# Mutating a minibinder against a Pseudomonas lini beta family protein

The binder covers a broad surface of its target, a beta family protein from Pseudomonas lini. Its first strand pairs with a target strand, its first helix lies across a neighbouring, largely hydrophobic patch, and a long loop and its second helix follow the target's N-terminal region.

The target sequence, possibly a single domain of the protein, is: MLYIPCMKVGQNDVKALINLEEHRKELVSPLLNMRGKERNLNDFLVNWGNHPYLMDVSRSPQDIADEVIAERDLHNPANHFENKRIWLTELKTQNNSLIPVVSWLDTDNSRDVIQQTRLLLTEFETIAIRVICTPEITGASWTGQSAFLTPYRPQKT

The starting binder, 93 residues long, is: GNKIIIASSNYNDLSKKERKRYLKQLKKVKELIKDFGIKPEIIYLDKDYDSDDSDKELAEEIKKNIEKALEKGKFEEYIVDKKYIKEVNKIID

Structure prediction before any mutation:
């Protein structure tokens, strides 16, 4: 696992990854933060094969209506995000080099994060914990993941 | 055996105050996963690529940026400051 770009499951993100030459796909393990169309996810899964990748679910409140998140109810916290585990297990049948991601925000209940990790380790050999600090925001509003993870801005001409 | 990876966010985008909070959180995470009996491995994430699905030129730009990162090698030094890597290693070791 040599280089880990972070991206959503968008059309351009997927196209960039699947159009890499095979020898470069062996050097890249993308961390995908699920938000995007199911079609884009399927295109990635078909064309990425068994190359490793990391999968998380976007926790941005703006993404509650996202097609995949809503259909699978991935924001549901019940039973330590059981719906996310079910979904990841389905993805595992298509690529068994998948590494689940548990995001750990500094506002999260640490016992819950530990239980999420413990339960995932019963099904996956490798788990990633992504450490995230929420910004200081008066009014206790969570405005979205991009506030923590300012994207690298490619140079545009 | 089972493996736990700690995926470190982009430290360079954080303010000095946020960096302190981040390192404090990392120490907390290490202590809490201690009961798994697994020594974690640290990986360093590149920044999120923010793409507009309507512009196909962005896909080629994202691909070129990935290729450029691969050409540079030494991905930790390319993505994060050596001083930060030392601070993280201090906490994890």

All structures, and all verdicts on whether a mutation helps, hurts or leaves binding alone, come from computation rather than measurement. Each candidate is built on the running best and compared with it. Mutations always refer to the binder.

## 1. I5→Q + F36→L + K47→W

This candidate matches the starting design in silico and is set aside. In the first strand, Q5 keeps the backbone hydrogen bonds to target I127 and I129, which need no particular side chain. In the first helix, F36 covers target I114, T117, R118 and L121, whereas the smaller leucine reaches only R118. Loop residue 47 trades target Y152 for T150.

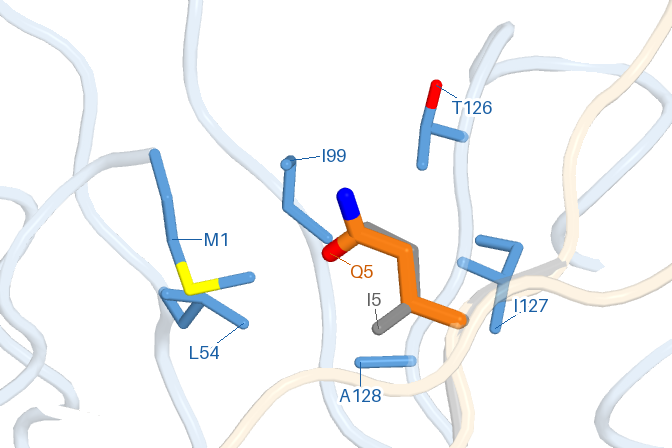
I5→Q near target T126, I127 and A128, with the old side chain in gray, the new one in orange and target residues in blue. Only one of the repeated predictions is pictured each time, with dashes for its possible hydrogen bonds; the discussion ignores those that don't recur across predictions.

## 2. S8→V + D48→E

The pair is expected to enhance affinity and becomes the running best. Residue 8, in the first strand, has no lasting target contact in either form, though valine generally suits strands better than serine. In the loop, the longer E48 gives up a salt bridge to target R130, keeps C6 and reaches M7. Better packing or a steadier strand could be responsible, but neither mutation is tested alone.

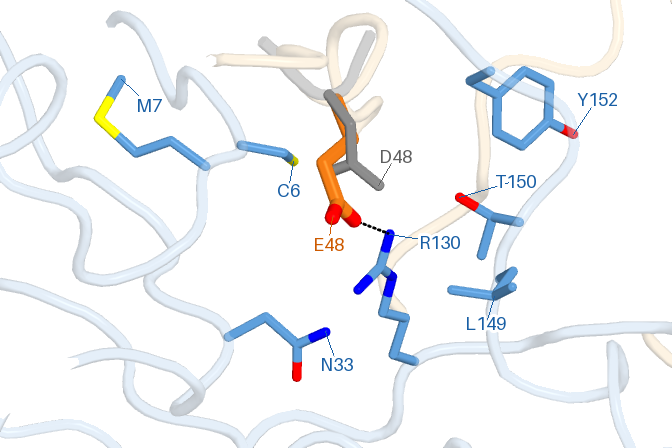
D48→E near target C6, M7 and R130.

## 3. Y49→M + S51→K

Predicted affinity holds level, so the running best stays. M49 keeps the loop's backbone hydrogen bond to target C6 but loses the ring's contacts with M7 and P154. K51 drops serine's hydrogen bonds to target K8 and D13. That these losses go unpenalized suggests the loop tolerates varied side chains.

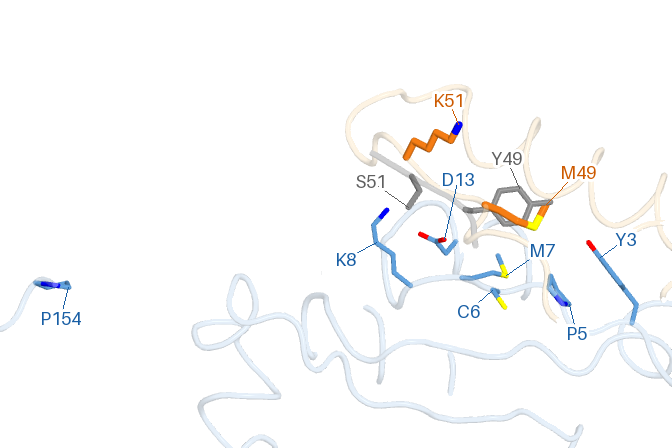
Y49→M + S51→K near target C6, M7, K8 and D13.

## 4. Y22→D + Q25→I + K47→R

The candidate ties with the running best in silico and is not kept. The binder settles differently, with D22 in the first helix hydrogen bonding to the backbone of target C133 instead of V131. Nonpolar I25 lies against target W104, D106 and V131 but cannot make glutamine's hydrogen bonds to the W104 and L105 backbone. R47 moves from target Y152 to F148.

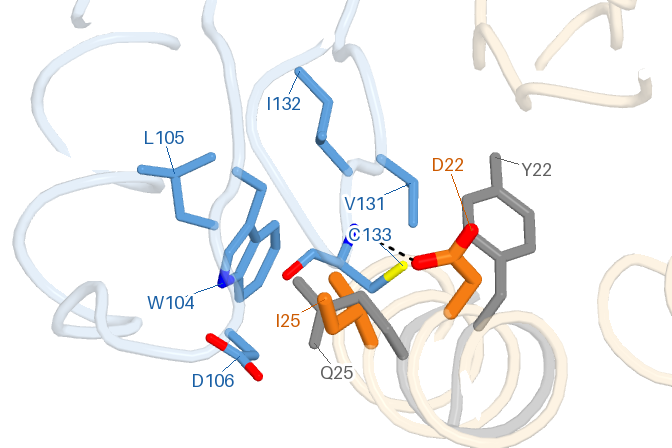
Q25→I + Y22→D near target W104, D106, V131 and C133.

## 5. E18→N + K47→S + E48→L

No change in affinity is expected, and the mutations are dropped. N18, in the first helix, loses a hydrogen bond to the backbone of target E136, and the short S47 leaves Y152. L48 rests against target P5 and M7, hinting that contact with M7 matters more here than negative charge.

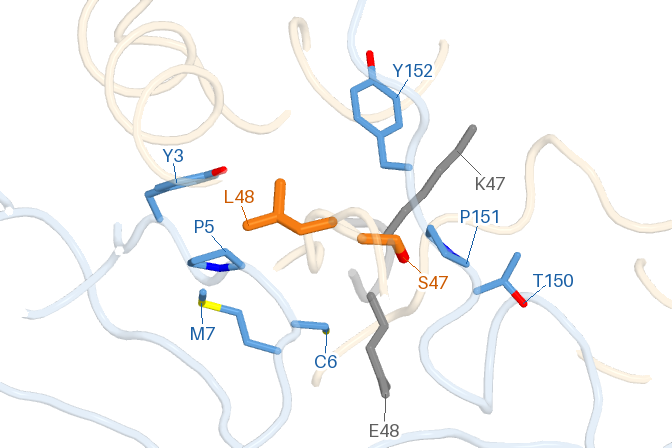
E48→L + K47→S near target P5, M7 and Y152, with the old binder superposed on the new pose.

## 6. R21→K + Q25→H + E61→K

This combination outperforms the running best in silico and replaces it. K21 preserves arginine's contacts, including the salt bridge to target D106, while residue 61 in the second helix stays off the interface. H25 hydrogen bonds to the backbone of target W104, D106 and I132 and extends its packing to L105 and C133.

A ring that can both pack and hydrogen bond plausibly suits this mix of hydrophobic side chains and exposed backbone. However, the mutations arrive together and the binder also repositions, with its N2 gaining hydrogen bonds to the backbone of target F124 and E125.

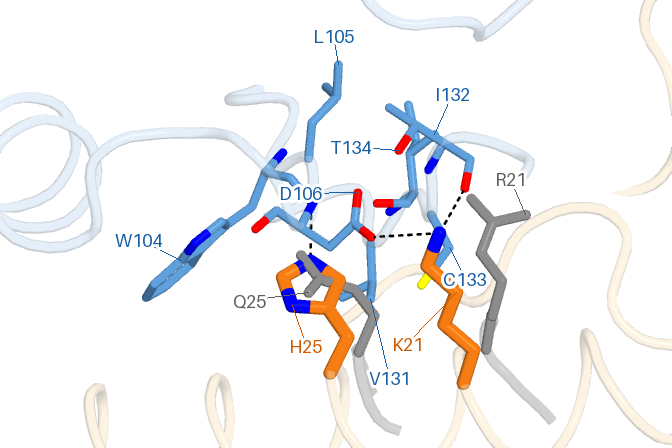
Q25→H + R21→K near target W104, L105, D106, I132 and C133.

## 7. L58→I + K63→D

In silico, these second-helix mutations perform on a par with the running best and are not retained. I58 adds target A16 to its contacts with N12 and D13. D63 replaces a like-charge encounter with target R24 by a salt bridge, but loses contact with L20. Lost packing may offset the better charge pairing.

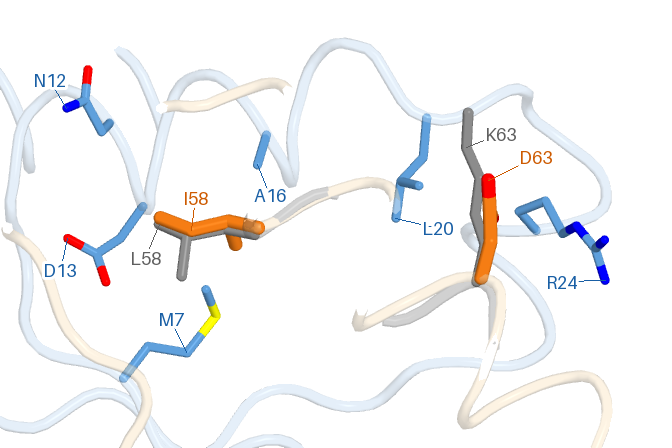
L58→I + K63→D near target N12, A16, L20 and R24.

## 8. K16→E + Y84→F + D93→N

Affinity is predicted to stay the same, as does the running best. These positions lie in the first helix, the fourth helix and the C-terminus. None engages the target before or after, which fits the neutral result.

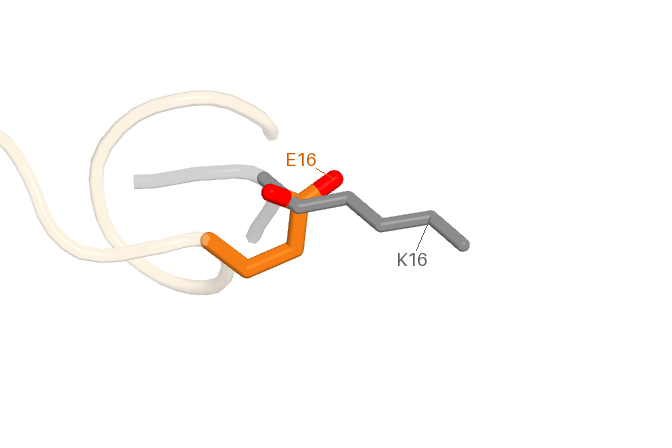
K16→E, with no target residue near enough to draw.

## 9. S54→H + A69→F

The pair neither outperforms nor underperforms in silico and is left behind. Loop residue 54 only grazes target N12 in either form. In the second helix, F69 extends alanine's contact with target L2 to M1 and Y3, but binder L70 loses L2. The ring seems to redistribute packing without improving it.

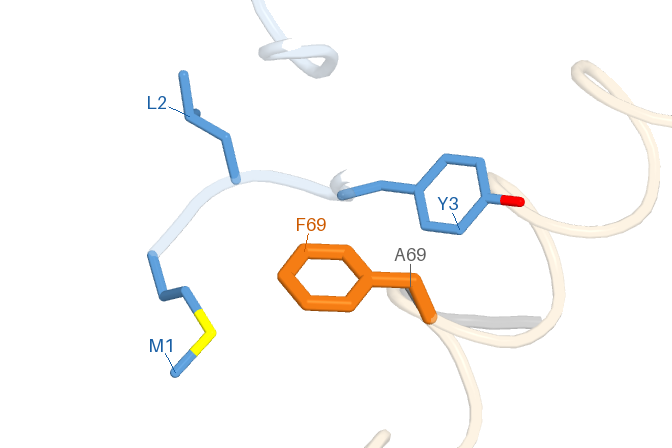
A69→F near target M1, L2 and Y3.

## 10. I33→F + S54→A + F75→S

These mutations are expected to reduce affinity and are discarded. First-helix residue 33 loses its faint contacts with target W104, I114 and I129, and residue 54 no longer brushes N12. In the third helix, S75 gives up the aromatic contact with target Y3. The binder moves, and its N2 and I4 lose contacts along the target strand. Changing the size of hydrophobic residues 33 and 75 may disturb the binder's own packing.

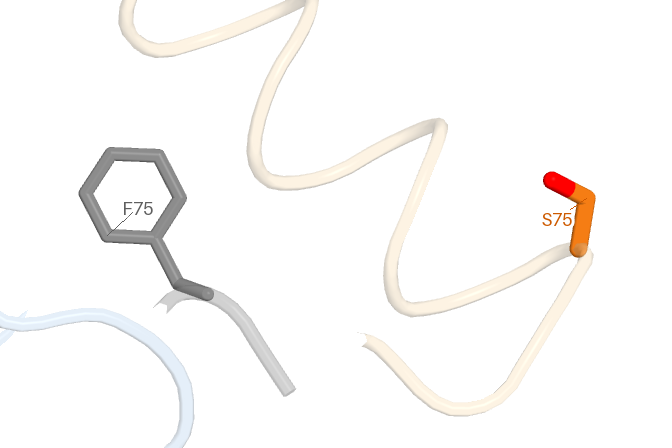
F75→S, with the old binder superposed on the new pose and no target residue near enough to draw.

## 11. K21→T + D55→T + L58→Y

The candidate draws level in silico and is not adopted. Short, neutral T21 forfeits the salt bridge to target D106 and the hydrogen bond to T134. In the second helix, T55 makes a backbone hydrogen bond to target N12, and Y58 keeps N12 but loses D13. The binder shifts, and new loop hydrogen bonds to target K8 and N12 may compensate.

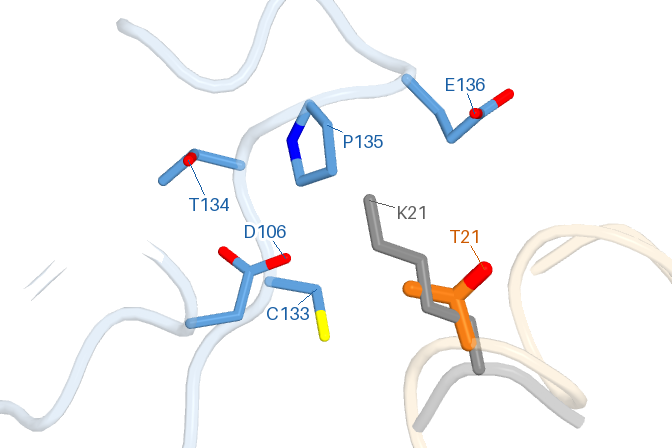
K21→T near target D106, C133 and T134.

## 12. I4→N + I33→R + Y49→F

This set underperforms in silico, leaving the running best in place. I4 sits against target L121 and I129, a hydrophobic site that polar asparagine hardly engages, and binder K3 loses its backbone bond to target E125. R33 puts a charge at a formerly nonpolar position and makes no lasting contact. F49 loses only the hydrogen bond to target Y3. Since M49 is tolerated earlier, positions 4 and 33 are the likelier causes.

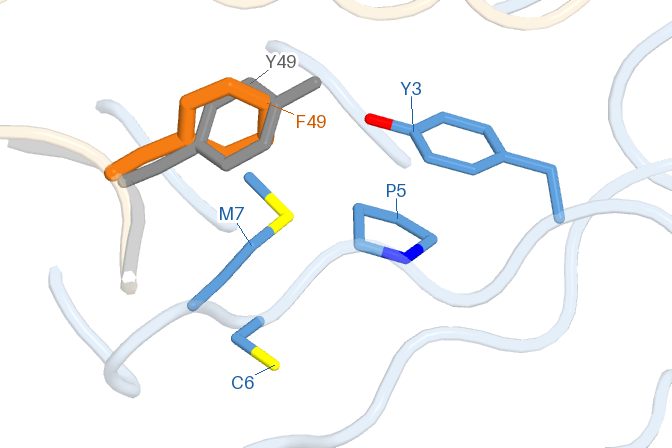
Y49→F near target Y3, P5, C6 and M7.

## 13. N2→L + F36→L

Predicted affinity is preserved, and the pair is not carried forward. Near the binder's N-terminus, L2 still touches target L121 but cannot supply asparagine's hydrogen bonds to F124 and E125. L36 retains target I114 and R118, while binder I33 closes in on target W104 and I129. Leucine again appears sufficient at 36.

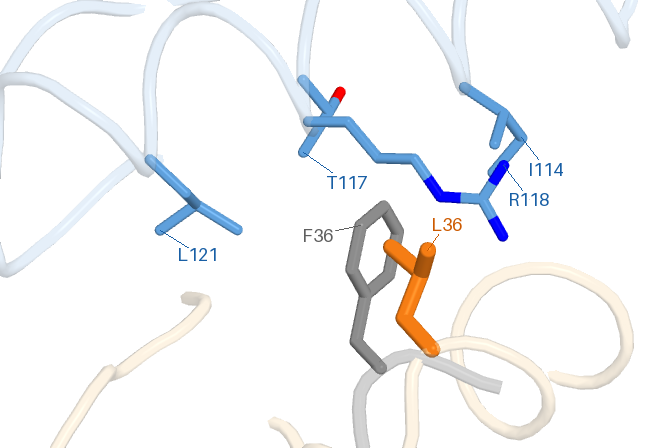
F36→L near target I114, T117, R118 and L121.

## 14. N2→H + A7→K

The candidate underperforms by a wide margin in silico and is rejected. H2 reproduces asparagine's contacts. K7 keeps the strand's backbone bonds to target I129 and V131, but brings a long, positive side chain against target L31 and R130, and binder L45 loses target L31. Crowding and charge repulsion at position 7 are the likeliest explanation, although A7→K is not tested alone.

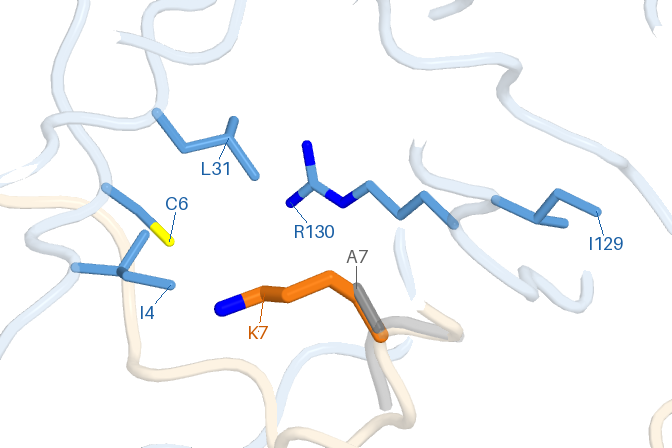
A7→K near target L31, I129 and R130.

## 15. K21→E + L32→T + Y49→V

Affinity is expected to be about equal, so nothing is carried forward. E21 loses the salt bridge to target D106, apparently at little cost despite the reversed charge. In the first helix, T32 keeps target W104 and adds I114. V49 loses target Y3 and P5 but retains M7 and the backbone bond to C6.

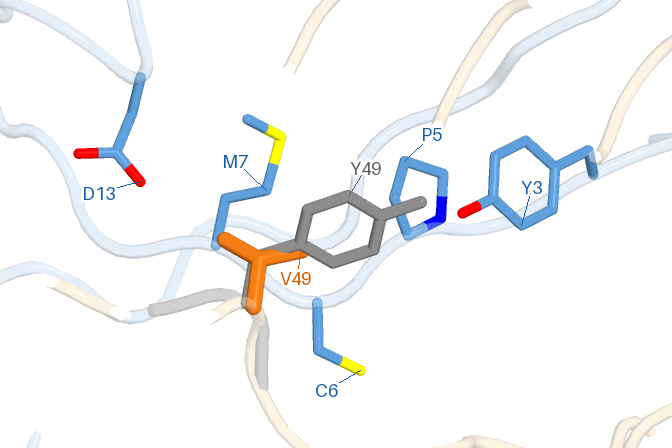
Y49→V near target Y3, P5, C6 and M7.

## 16. K3→L + A69→P

A reduction in affinity is predicted, and the running best stands. L3 keeps the strand's backbone bonds to target E125 and I127 and its contact with T126. P69 loses target L2. Proline lacks the backbone NH that a helix needs, so distortion of the second helix is a plausible cause, especially as phenylalanine is tolerated here.

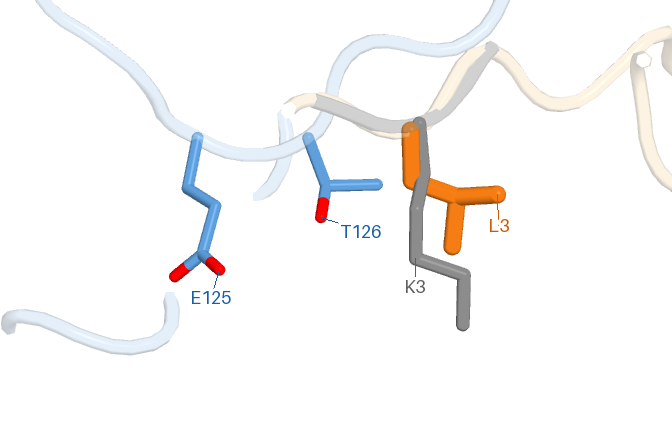
K3→L near target E125 and T126.

## 17. G1→K + K21→N

The two mutations make no clear difference in silico and are not kept. The binder's first residue only skims target E125, even as lysine. N21 loses the links to target D106 and T134, further evidence that this salt bridge is dispensable.

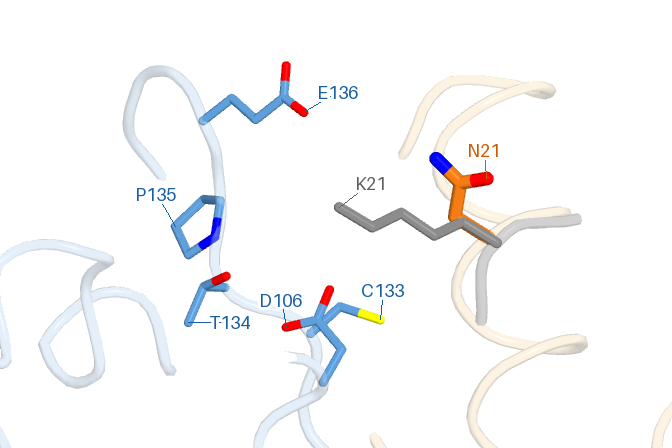
K21→N near target D106, C133 and T134.

## 18. I62→Y + K63→W

This pair is expected to reduce affinity and is set aside. In the second helix, Y62 gains target P5, A16 and L17 but loses L20, while W63 trades L20 for L27. Far away, binder N2 loses its hydrogen bonds and binder I4 leaves target I129. The bulky rings may lever the binder out of its fit along the strand.

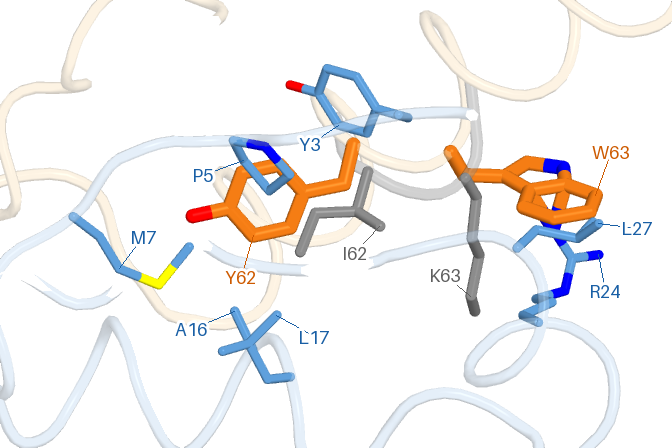
I62→Y + K63→W near target Y3, P5, A16, L17, R24 and L27.

## The resulting design

The best design overall is candidate 6, carrying S8→V + R21→K + Q25→H + D48→E + E61→K. It outperforms the starting binder in silico, and its interface is predicted with confidence.

Its sequence is: GNKIIIAVSNYNDLSKKERKKYLKHLKKVKELIKDFGIKPEIIYLDKEYDSDDSDKELAEKIKKNIEKALEKGKFEEYIVDKKYIKEVNKIID

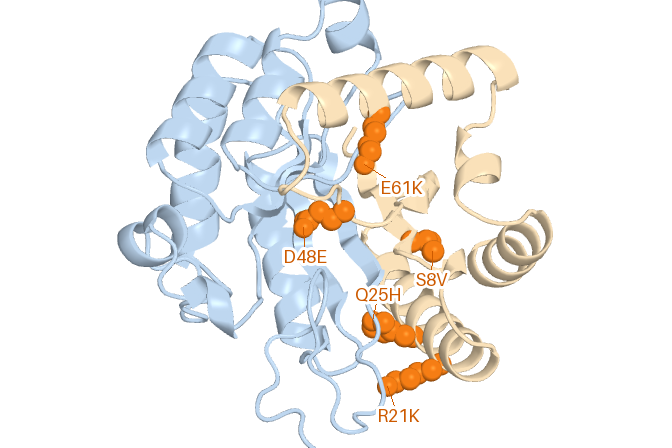
The whole final complex, with the target in pale blue, the binder in pale orange and side chains that differ from the start as orange spheres.

## What this target wants from a binder

The predictions favor a binder strand, residues 3 to 7, paired through its backbone with target E125 to V131. Because mutations come in groups, side-chain preferences are inferences: a hydrophobic residue at binder position 4 against target L121 and I129, and a small one at 7 beside target L31 and R130.

In the first helix, they favor histidine at 25 against target W104 to D106 and V131 to C133, isoleucine at 33, and phenylalanine or leucine at 36. The loop holds target C6 through the backbone of residue 49 and reaches M7 with glutamate or leucine at 48. Binder I62 and F75 supply hydrophobic contacts to target Y3. Positions 21, 47 and 49 accept varied side chains, and the salt bridges to target D106 and R24 appear optional.

The predictions argue most strongly against a long, positive residue at 7. They also disfavor candidates with a polar residue at 4, a bulky or charged one at 33, serine at 75, proline in the second helix, or large aromatics at both 62 and 63.